# Mutating an antibody Fv against a biotin/lipoyl attachment domain

The target was a biotin/lipoyl attachment domain-containing protein from Bacillota.

Target sequence: MAGDAVTAPMPGNILKVNVTAGQAVKEGDVLVVLEAMKMENEILAPKACTVKQVLVSKGSTVDTGATLVVLG

Starting Fv, with each chain numbered sequentially: VH: QVQLQESGPGLVKPSETLSLTCSVSGGSISRGLWTWIRQPPGKGLEWVGYIDKKGTTNYNPSLKSRITISVAPSKNHFSLELTSMTAADTAVYYCARQSSPAIAALNYWGQGTLVTVSS VL: DIVMTQSPVSLPVTPGEPASISCNSSQSLLNDYGYYQLDWYLQKPGQSPKLMIYLLFNRQFGVPDRFSGSGSGTDFTLKISRVEAEDVGVYYCMQTIQSPYTFGPGTRVDIK

Predicted starting complex, target first:
Amino acid sequence: MAGDAVTAPMPGNILKVNVTAGQAVKEGDVLVVLEAMKMENEILAPKACTVKQVLVSKGSTVDTGATLVVLG
Amino acid sequence: QVQLQESGPGLVKPSETLSLTCSVSGGSISRGLWTWIRQPPGKGLEWVGYIDKKGTTNYNPSLKSRITISVAPSKNHFSLELTSMTAADTAVYYCARQSSPAIAALNYWGQGTLVTVSS
Amino acid sequence: DIVMTQSPVSLPVTPGEPASISCNSSQSLLNDYGYYQLDWYLQKPGQSPKLMIYLLFNRQFGVPDRFSGSGSGTDFTLKISRVEAEDVGVYYCMQTIQSPYTFGPGTRVDIK
């Protein structure tokens, strides 16, 4: 089971990381909160799965396509 | 799994009010921006409007005076009322969820419900 | 209102061939933050539309990498590098830079 990357859809700043490695998530659970376009954008789990890695922390700056979380 | 399901009457008489409900499961109505789209049979898609988590609405100006979109958080659904229906309002009506405040792309859709306006 | 147009109206394809769909807007879709607010949807026969590409370039989760979006200004393209039978349906572009949000009229992709 290779992990699926959840990537930043746009540049921004990570305001909050809602998950940790090993955590089970459901579709629609908030993984991270990305500030982009002066708005808070919740980045959601696309399906039920386990978080394999978290690659960002609060205060991280990310570009489009940066991996935020790897899901397994 | 986030799922959206439209419900309401399939037939509406001219001049009457359409009332549709979208039930949301696998996620919370309190998080998201909730959209209505319609599609006349054999034709393209028309954006009707949305409601955000604060209750602020944004309506298509061509329909604005006839639209009310509202939420019922305790029931985890949102609704569309469209007054003064005419034959031009015959369409499949979809509810949908906007990806995020900055990303207006509609990442979840209901299956759609056909509403026919006929005398 | 921003008027969206698409070409071709109908695009017959042979499986394994590339396909290209154009979308044009009556004004720029570039927002104040440097992003193009242009999305693509596929409506397969008898189904609801499904999000394919958002903000010009980004594939929705689960969308195969044979789909890509490109463009700038008012001119946008959806490419399918190798069409498969499951790609049949009507493709719509949508702008979300200003209310009311508007869709293109659709491009029908069929196996010939």

All structures and outcomes here came from computed predictions, and none was measured.

## Light Y35F and Y54W

In the starting design, light Y35 lay against target M10 and P11, and light Y54 against target P9. Predicted binding deteriorated when they became phenylalanine and tryptophan. The Fv could no longer be placed reliably on the target, and neither mutation could be singled out. The starting Fv remained the working design.

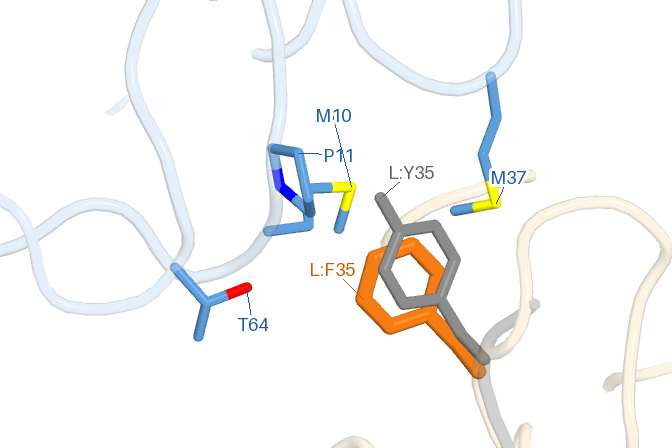
Light Y35F beside target M10, P11, M37 and T64, with the old side chain gray, the new one orange and the target's residues blue. The close-ups each come from a single predicted structure, whose polar contacts are dashed; only those that persist from model to model count as bonds in the text.

## Heavy S99R and S100R, light Y33I

Heavy S99 grazed target E42, heavy S100 hydrogen-bonded to target N41, and light Y33 rested on target M37. Following these three mutations, the target was expected to be bound far worse than by the working design. No dependable complex emerged, and the variant was dropped. The arginines may have crowded the interface, though losing the tyrosine could also have mattered.

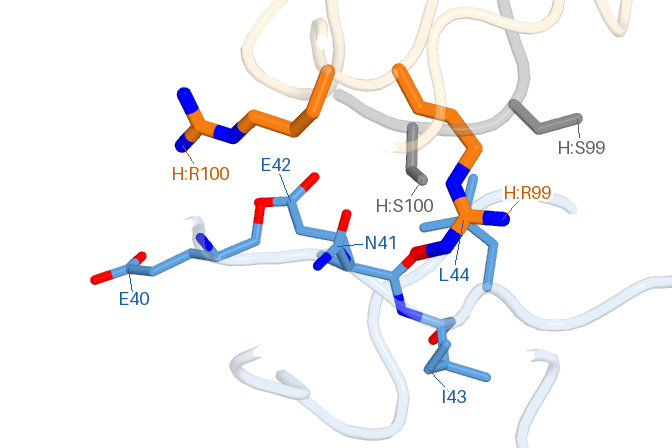
Heavy S99R and S100R beside target residues E40 to L44.

## Light L55I

Light L55 only brushed target P9 and M10. With isoleucine there, the Fv was predicted to stick about as tightly as before. The new side chain settled against target P9, and light F57 reached target T64, while light Y35 lost target P11. The reshuffling brought no clear benefit, so the leucine stayed.

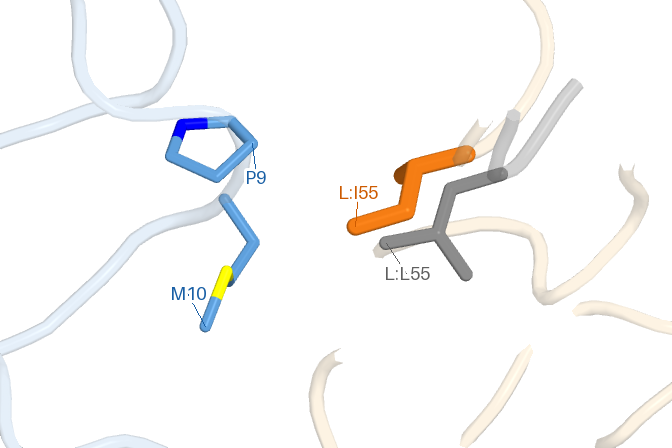
Light L55I with target P9 and M10.

## Heavy Q98S

Heavy Q98, in CDR-H3, had no consistent contact with the target. The computed outcome of shortening it to serine was an improvement, and the mutation entered the working design. Serine made no lasting contact either, but heavy I103 gained target N41 and light L55 gained target P9 and M10, as some other CDR-H3 contacts fell away. The effect was probably indirect, through how the loop sat.

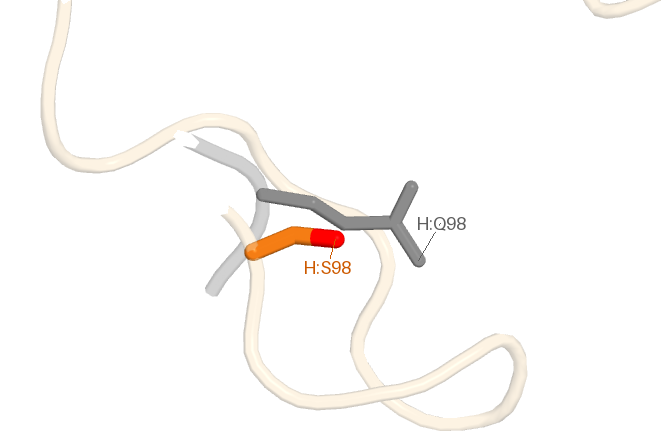
Heavy Q98S, with no target residue near enough to be drawn.

## Heavy S100Y

Heavy S100 formed a hydrogen bond with target N41. Modelled binding remained comparable after the change to tyrosine. The ring lay against target P9, N41 and I43, but the serine's hydrogen bond went, as did the contact between heavy I103 and target N41. Gains and losses seemed to cancel, and the serine was retained.

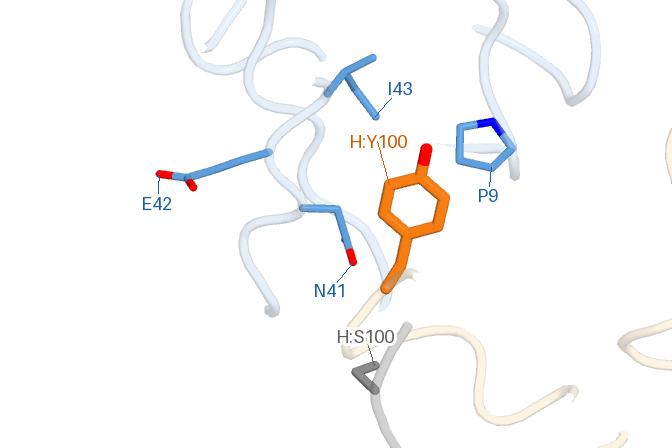
Heavy S100Y near target P9, N41, E42 and I43, with the old binder overlaid on the new pose.

## Light Q37W

Light Q37, in CDR-L1, made only glancing contact with target M37. With tryptophan in its place, the target was predicted to be held far more weakly than by the working design. The Fv's position became uncertain, perhaps because there was no room for so large a ring. The glutamine stayed.

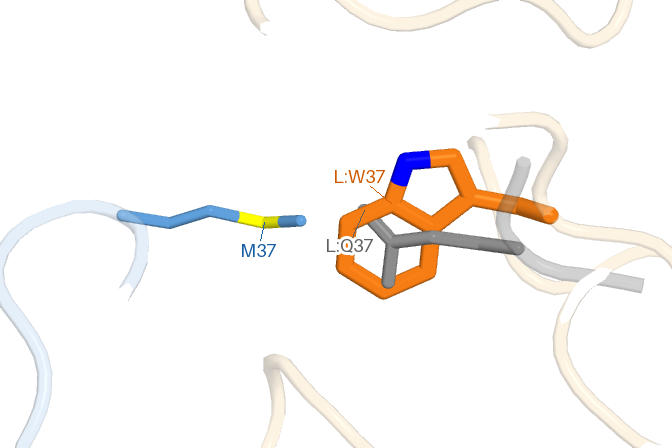
Light Q37W beside target M37.

## Heavy G26E, light Y33L and F61H

Heavy G26 skimmed target E27, light Y33 leaned on target M37, and light F61 met target D4, P46 and K47. Together, the mutations made the modelled Fv stick far less tightly, and they were discarded. There was no trustworthy structure to explain why. Both variants that replaced light Y33 fared badly, hinting that its ring mattered, but each carried other mutations.

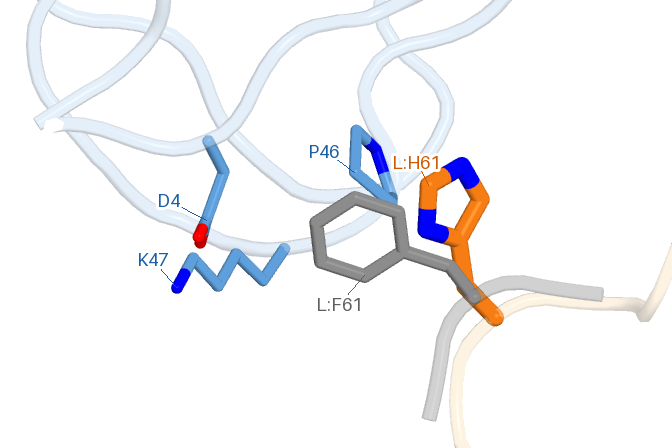
Light F61H among target D4, P46 and K47.

## Light F61Y

This variant added a hydroxyl to light F61, the CDR-L2 ring touching target D4, P46 and K47. The predicted result for target engagement was essentially no change. Tyrosine kept target P46 and K47 but lost D4, suggesting that the shared aromatic ring did most of the work. The working design kept phenylalanine.

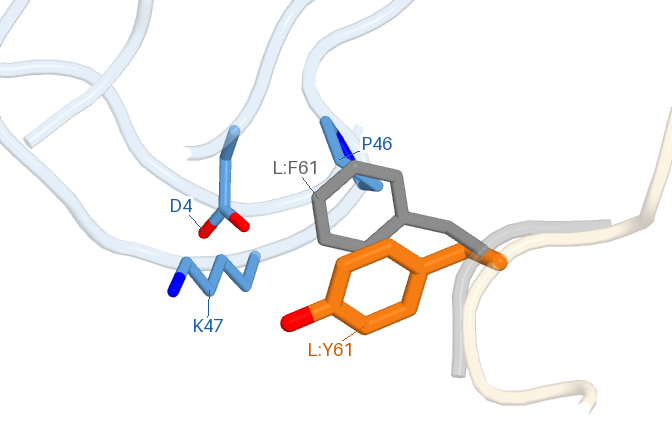
Light F61Y among target D4, P46 and K47.

## Heavy R31N and P101W

Heavy R31 touched target V30 and formed a salt bridge with target E42, while heavy P101 sat against target M39. Computed binding deteriorated sharply after the double mutation, which was not kept. The complex had no reliable arrangement. Asparagine cannot form a salt bridge and tryptophan is much bulkier than proline, so either could have contributed.

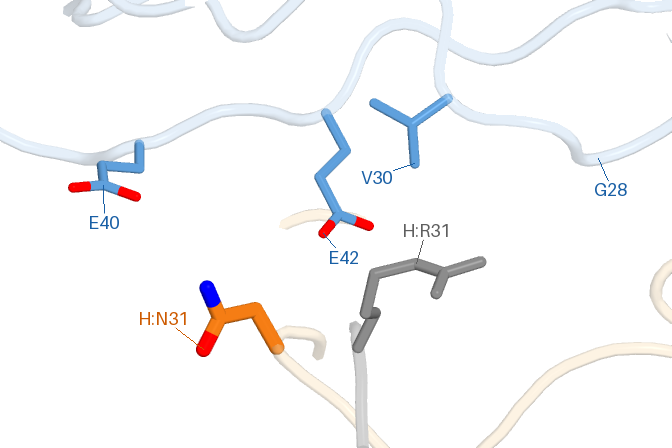
Heavy R31N near target G28, V30, E40 and E42.

## Heavy S99I

In the working design, heavy S99 now hydrogen-bonded to the backbone of target E42. Following the switch to isoleucine, the target was expected to be bound less well, and the variant was set aside. Its placement on the target was unclear. Isoleucine has no hydroxyl, and in this version of the loop it apparently could not make up for the missing bond.

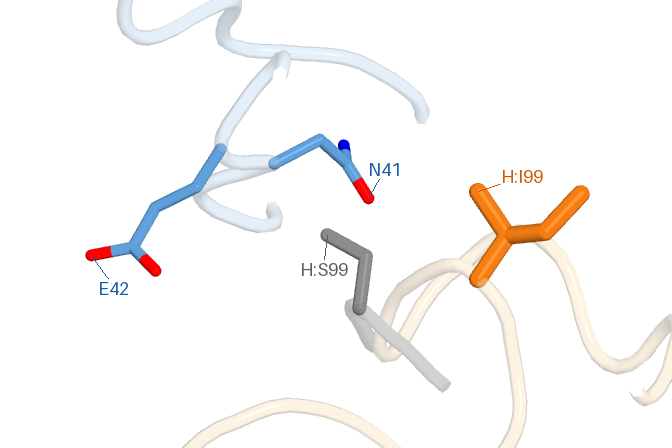
Heavy S99I beside target N41 and E42.

## Heavy Y108K

Heavy Y108 lay against target E27 and hydrogen-bonded to it. Lysine left the Fv sticking much as before in the prediction. It scarcely reached target E27 despite their opposite charges, while light Y35 regained target P11 and light F61 lost target D4. A positive charge alone seemed to offer no advantage, so the tyrosine stayed.

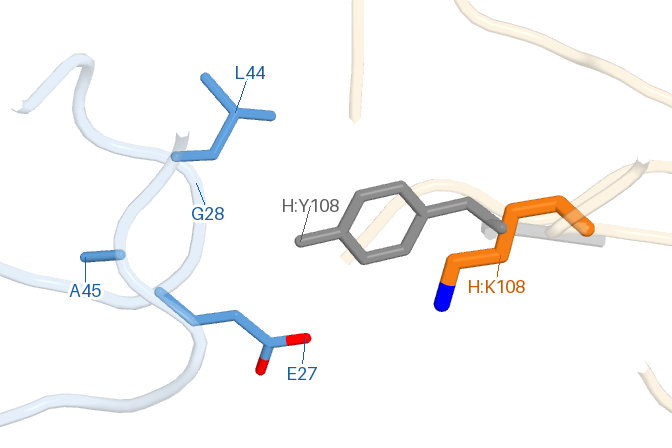
Heavy Y108K near target E27, G28, L44 and A45.

## Heavy Y108W, light L55I

Heavy Y108 engaged only target E27, and light L55 rested on target P9 and M10. The computed outcome of this pair was better engagement, and both joined the working design. Tryptophan kept a hydrogen bond to target E27 and extended over G28 and L44, while the isoleucine held only target P9. Light L55I had been neutral in an earlier background, so the broader ring was the likelier source of the gain, though it was never tested alone.

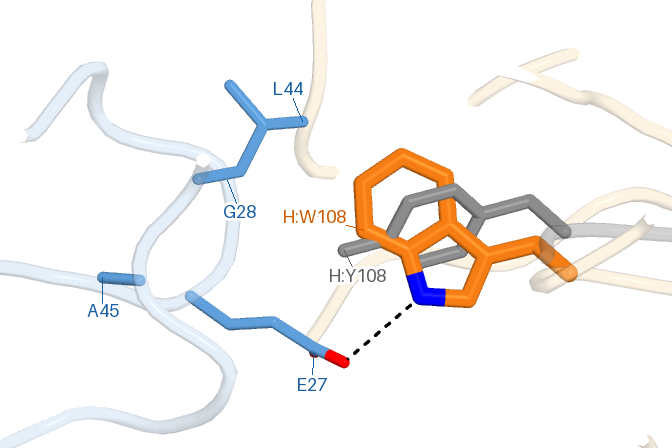
Heavy Y108W near target E27, G28, L44 and A45.

## Light Y35I

Light Y35 now touched target M10 and M37. Predicted binding improved with isoleucine, which was carried forward. The smaller side chain kept only target M10, and heavy A102 replaced heavy I103 against that same methionine. A compact hydrophobic residue may have suited this nonpolar patch while giving CDR-H3 room to settle.

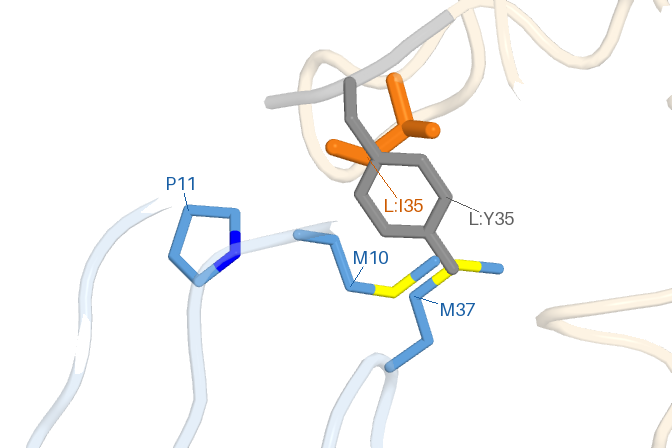
Light Y35I with target M10, P11 and M37.

## Heavy N107Y

Heavy N107 made no persistent contact with the target. After its mutation to tyrosine, the target was expected to be bound about as well as by the working design. The ring reached target L44 and heavy R97 formed a salt bridge with target E42, while heavy R31 lost target V30. The added contacts did not translate into a gain, and the variant was not adopted.

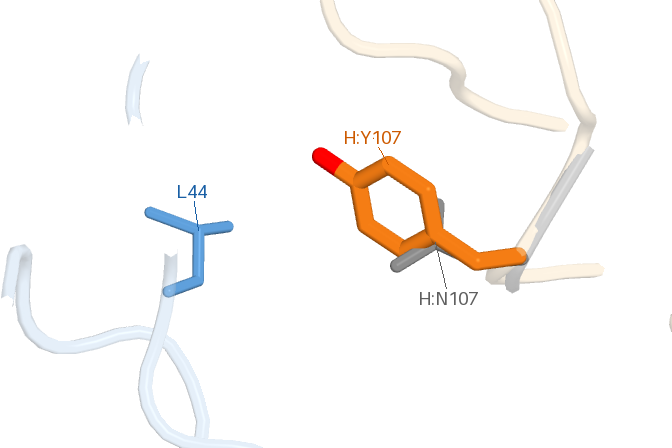
Heavy N107Y beside target L44.

## Heavy I103F and W108Y

Heavy I103 sat against target P9 and N41, and heavy W108 covered target E27, G28 and L44. Put simply, this pair was predicted to make the Fv stick far less tightly, and it was dropped. Phenylalanine traded target N41 for M10, tyrosine held only target E27, and heavy A102 lost target M10 and M39. The phenylalanine may have displaced its small neighbor while the tyrosine gave up surface, but their shares could not be separated.

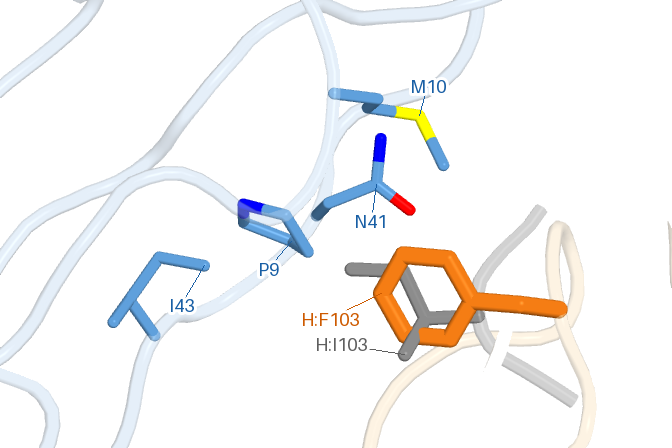
Heavy I103F among target P9, M10, N41 and I43.

## Heavy R97D

Heavy R97, at the base of CDR-H3, had only marginal contact with target L44. The modelled outcome of reversing its charge was a large loss of engagement, so the arginine stayed. Aspartate found no stable partner on the target, heavy A102 lost target M10 and M37, and heavy I103 shifted from target N41 to M10. The arginine may have supported the loop's shape, and a negative charge may also have been unwelcome near target E42.

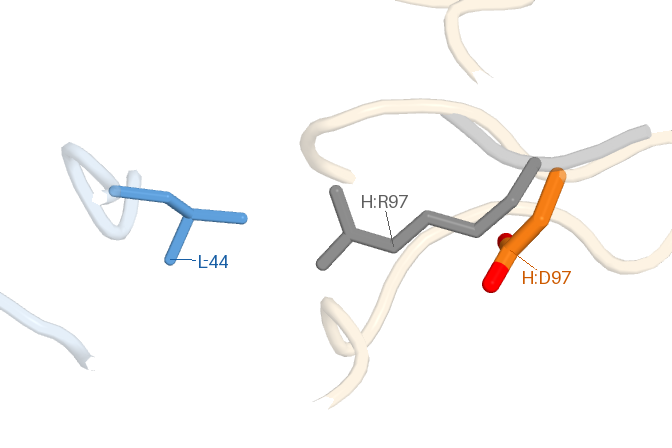
Heavy R97D near target L44.

## Heavy S99I, P101K and N107Y

By now heavy S99 only grazed target E42, heavy P101 lay on target M39, and heavy N107 still lacked a regular partner. Predicted binding improved after the three mutations, and all entered the working design. Isoleucine fitted against target N41 and E42, lysine kept target M39, and tyrosine took over target L44 from heavy W108.

Separately, heavy S99I had been harmful and heavy N107Y neutral. The serine's hydrogen bond to the target backbone had since disappeared, which may have made it cheaper to replace, or removing the proline may have let the loop adjust. The gain could be assigned only to the combination.

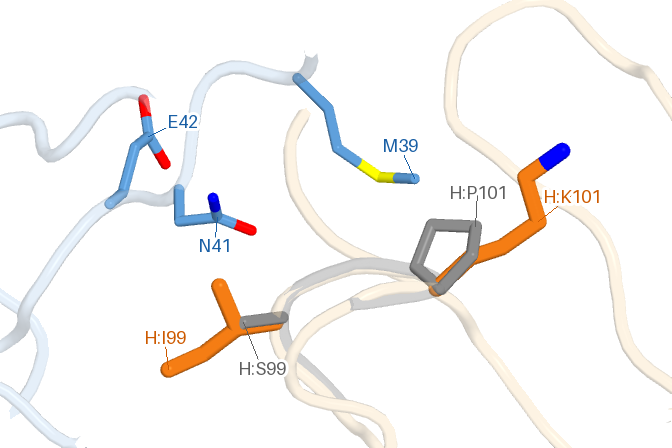
Heavy S99I and P101K beside target M39, N41 and E42.

## Heavy R31H

Heavy R31 lay against target E42 and formed a salt bridge with it. With histidine there, the target was predicted to be bound about as well as by the working design. Histidine kept the contact without the salt bridge, and heavy I99 gained target L44, suggesting that the charge pair was dispensable here. The arginine was retained.

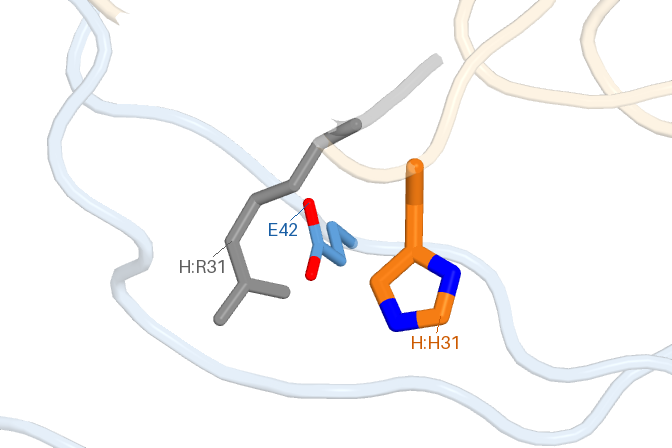
Heavy R31H beside target E42.

## The final design

The best design was the variant that added heavy S99I, P101K and N107Y to the earlier heavy Q98S and Y108W and light Y35I and L55I. It was predicted to bind far better than the starting Fv, and its interface was modelled with confidence.

Final sequence: VH: QVQLQESGPGLVKPSETLSLTCSVSGGSISRGLWTWIRQPPGKGLEWVGYIDKKGTTNYNPSLKSRITISVAPSKNHFSLELTSMTAADTAVYYCARSISKAIAALYWWGQGTLVTVSS VL: DIVMTQSPVSLPVTPGEPASISCNSSQSLLNDYGIYQLDWYLQKPGQSPKLMIYILFNRQFGVPDRFSGSGSGTDFTLKISRVEAEDVGVYYCMQTIQSPYTFGPGTRVDIK

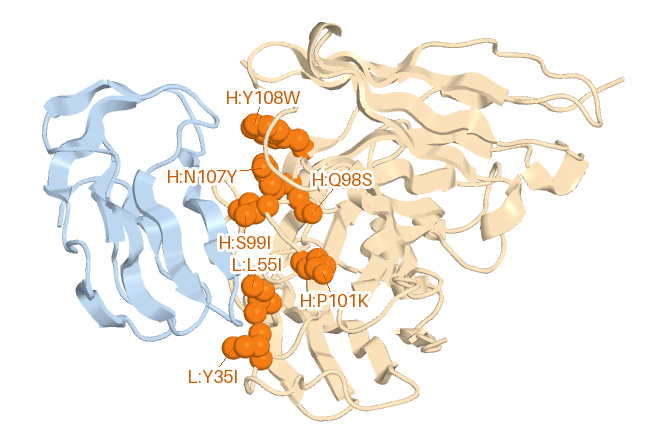
The final complex, with the target pale blue, the binder pale orange and side chains that differ from the start shown as orange spheres.

## What this target wants from a binder

The predictions favored a largely hydrophobic CDR-H3 lying along the target strand from M39 to L44. Heavy I99 met target N41 and E42, heavy S100 hydrogen-bonded to target N41, and heavy K101 and Y107 covered target M39 and L44, respectively. Small heavy A102 nestled among target M10, M37 and M39, with branched heavy I103 against target P9 and N41. At heavy 108, the favored designs had tryptophan, which combined a hydrogen bond to target E27 with a broad surface reaching G28.

On the light chain, they favored compact hydrophobic residues at 35 and 55, against target M10 and P9. Aromatic rings framed these, with light Y33 on target M37 and K38, light Y54 on target P9, and either phenylalanine or tyrosine at light 61 by target P46. Behind the interface, serine was preferred to glutamine at heavy 98, while arginine and histidine served about equally at heavy 31, facing target E42.

The clearest things to avoid in the predictions were aspartate at heavy 97 and tryptophan at light 37, although both positions had little direct contact. Replacing light Y33, enlarging light Y54 or heavy I103, and putting arginines at heavy 99 and 100 or tryptophan at heavy 101 were suspect too, but were tested only in combinations. Isoleucine at heavy 99 was favored only alongside other mutations, so it is best judged together with the rest of its loop.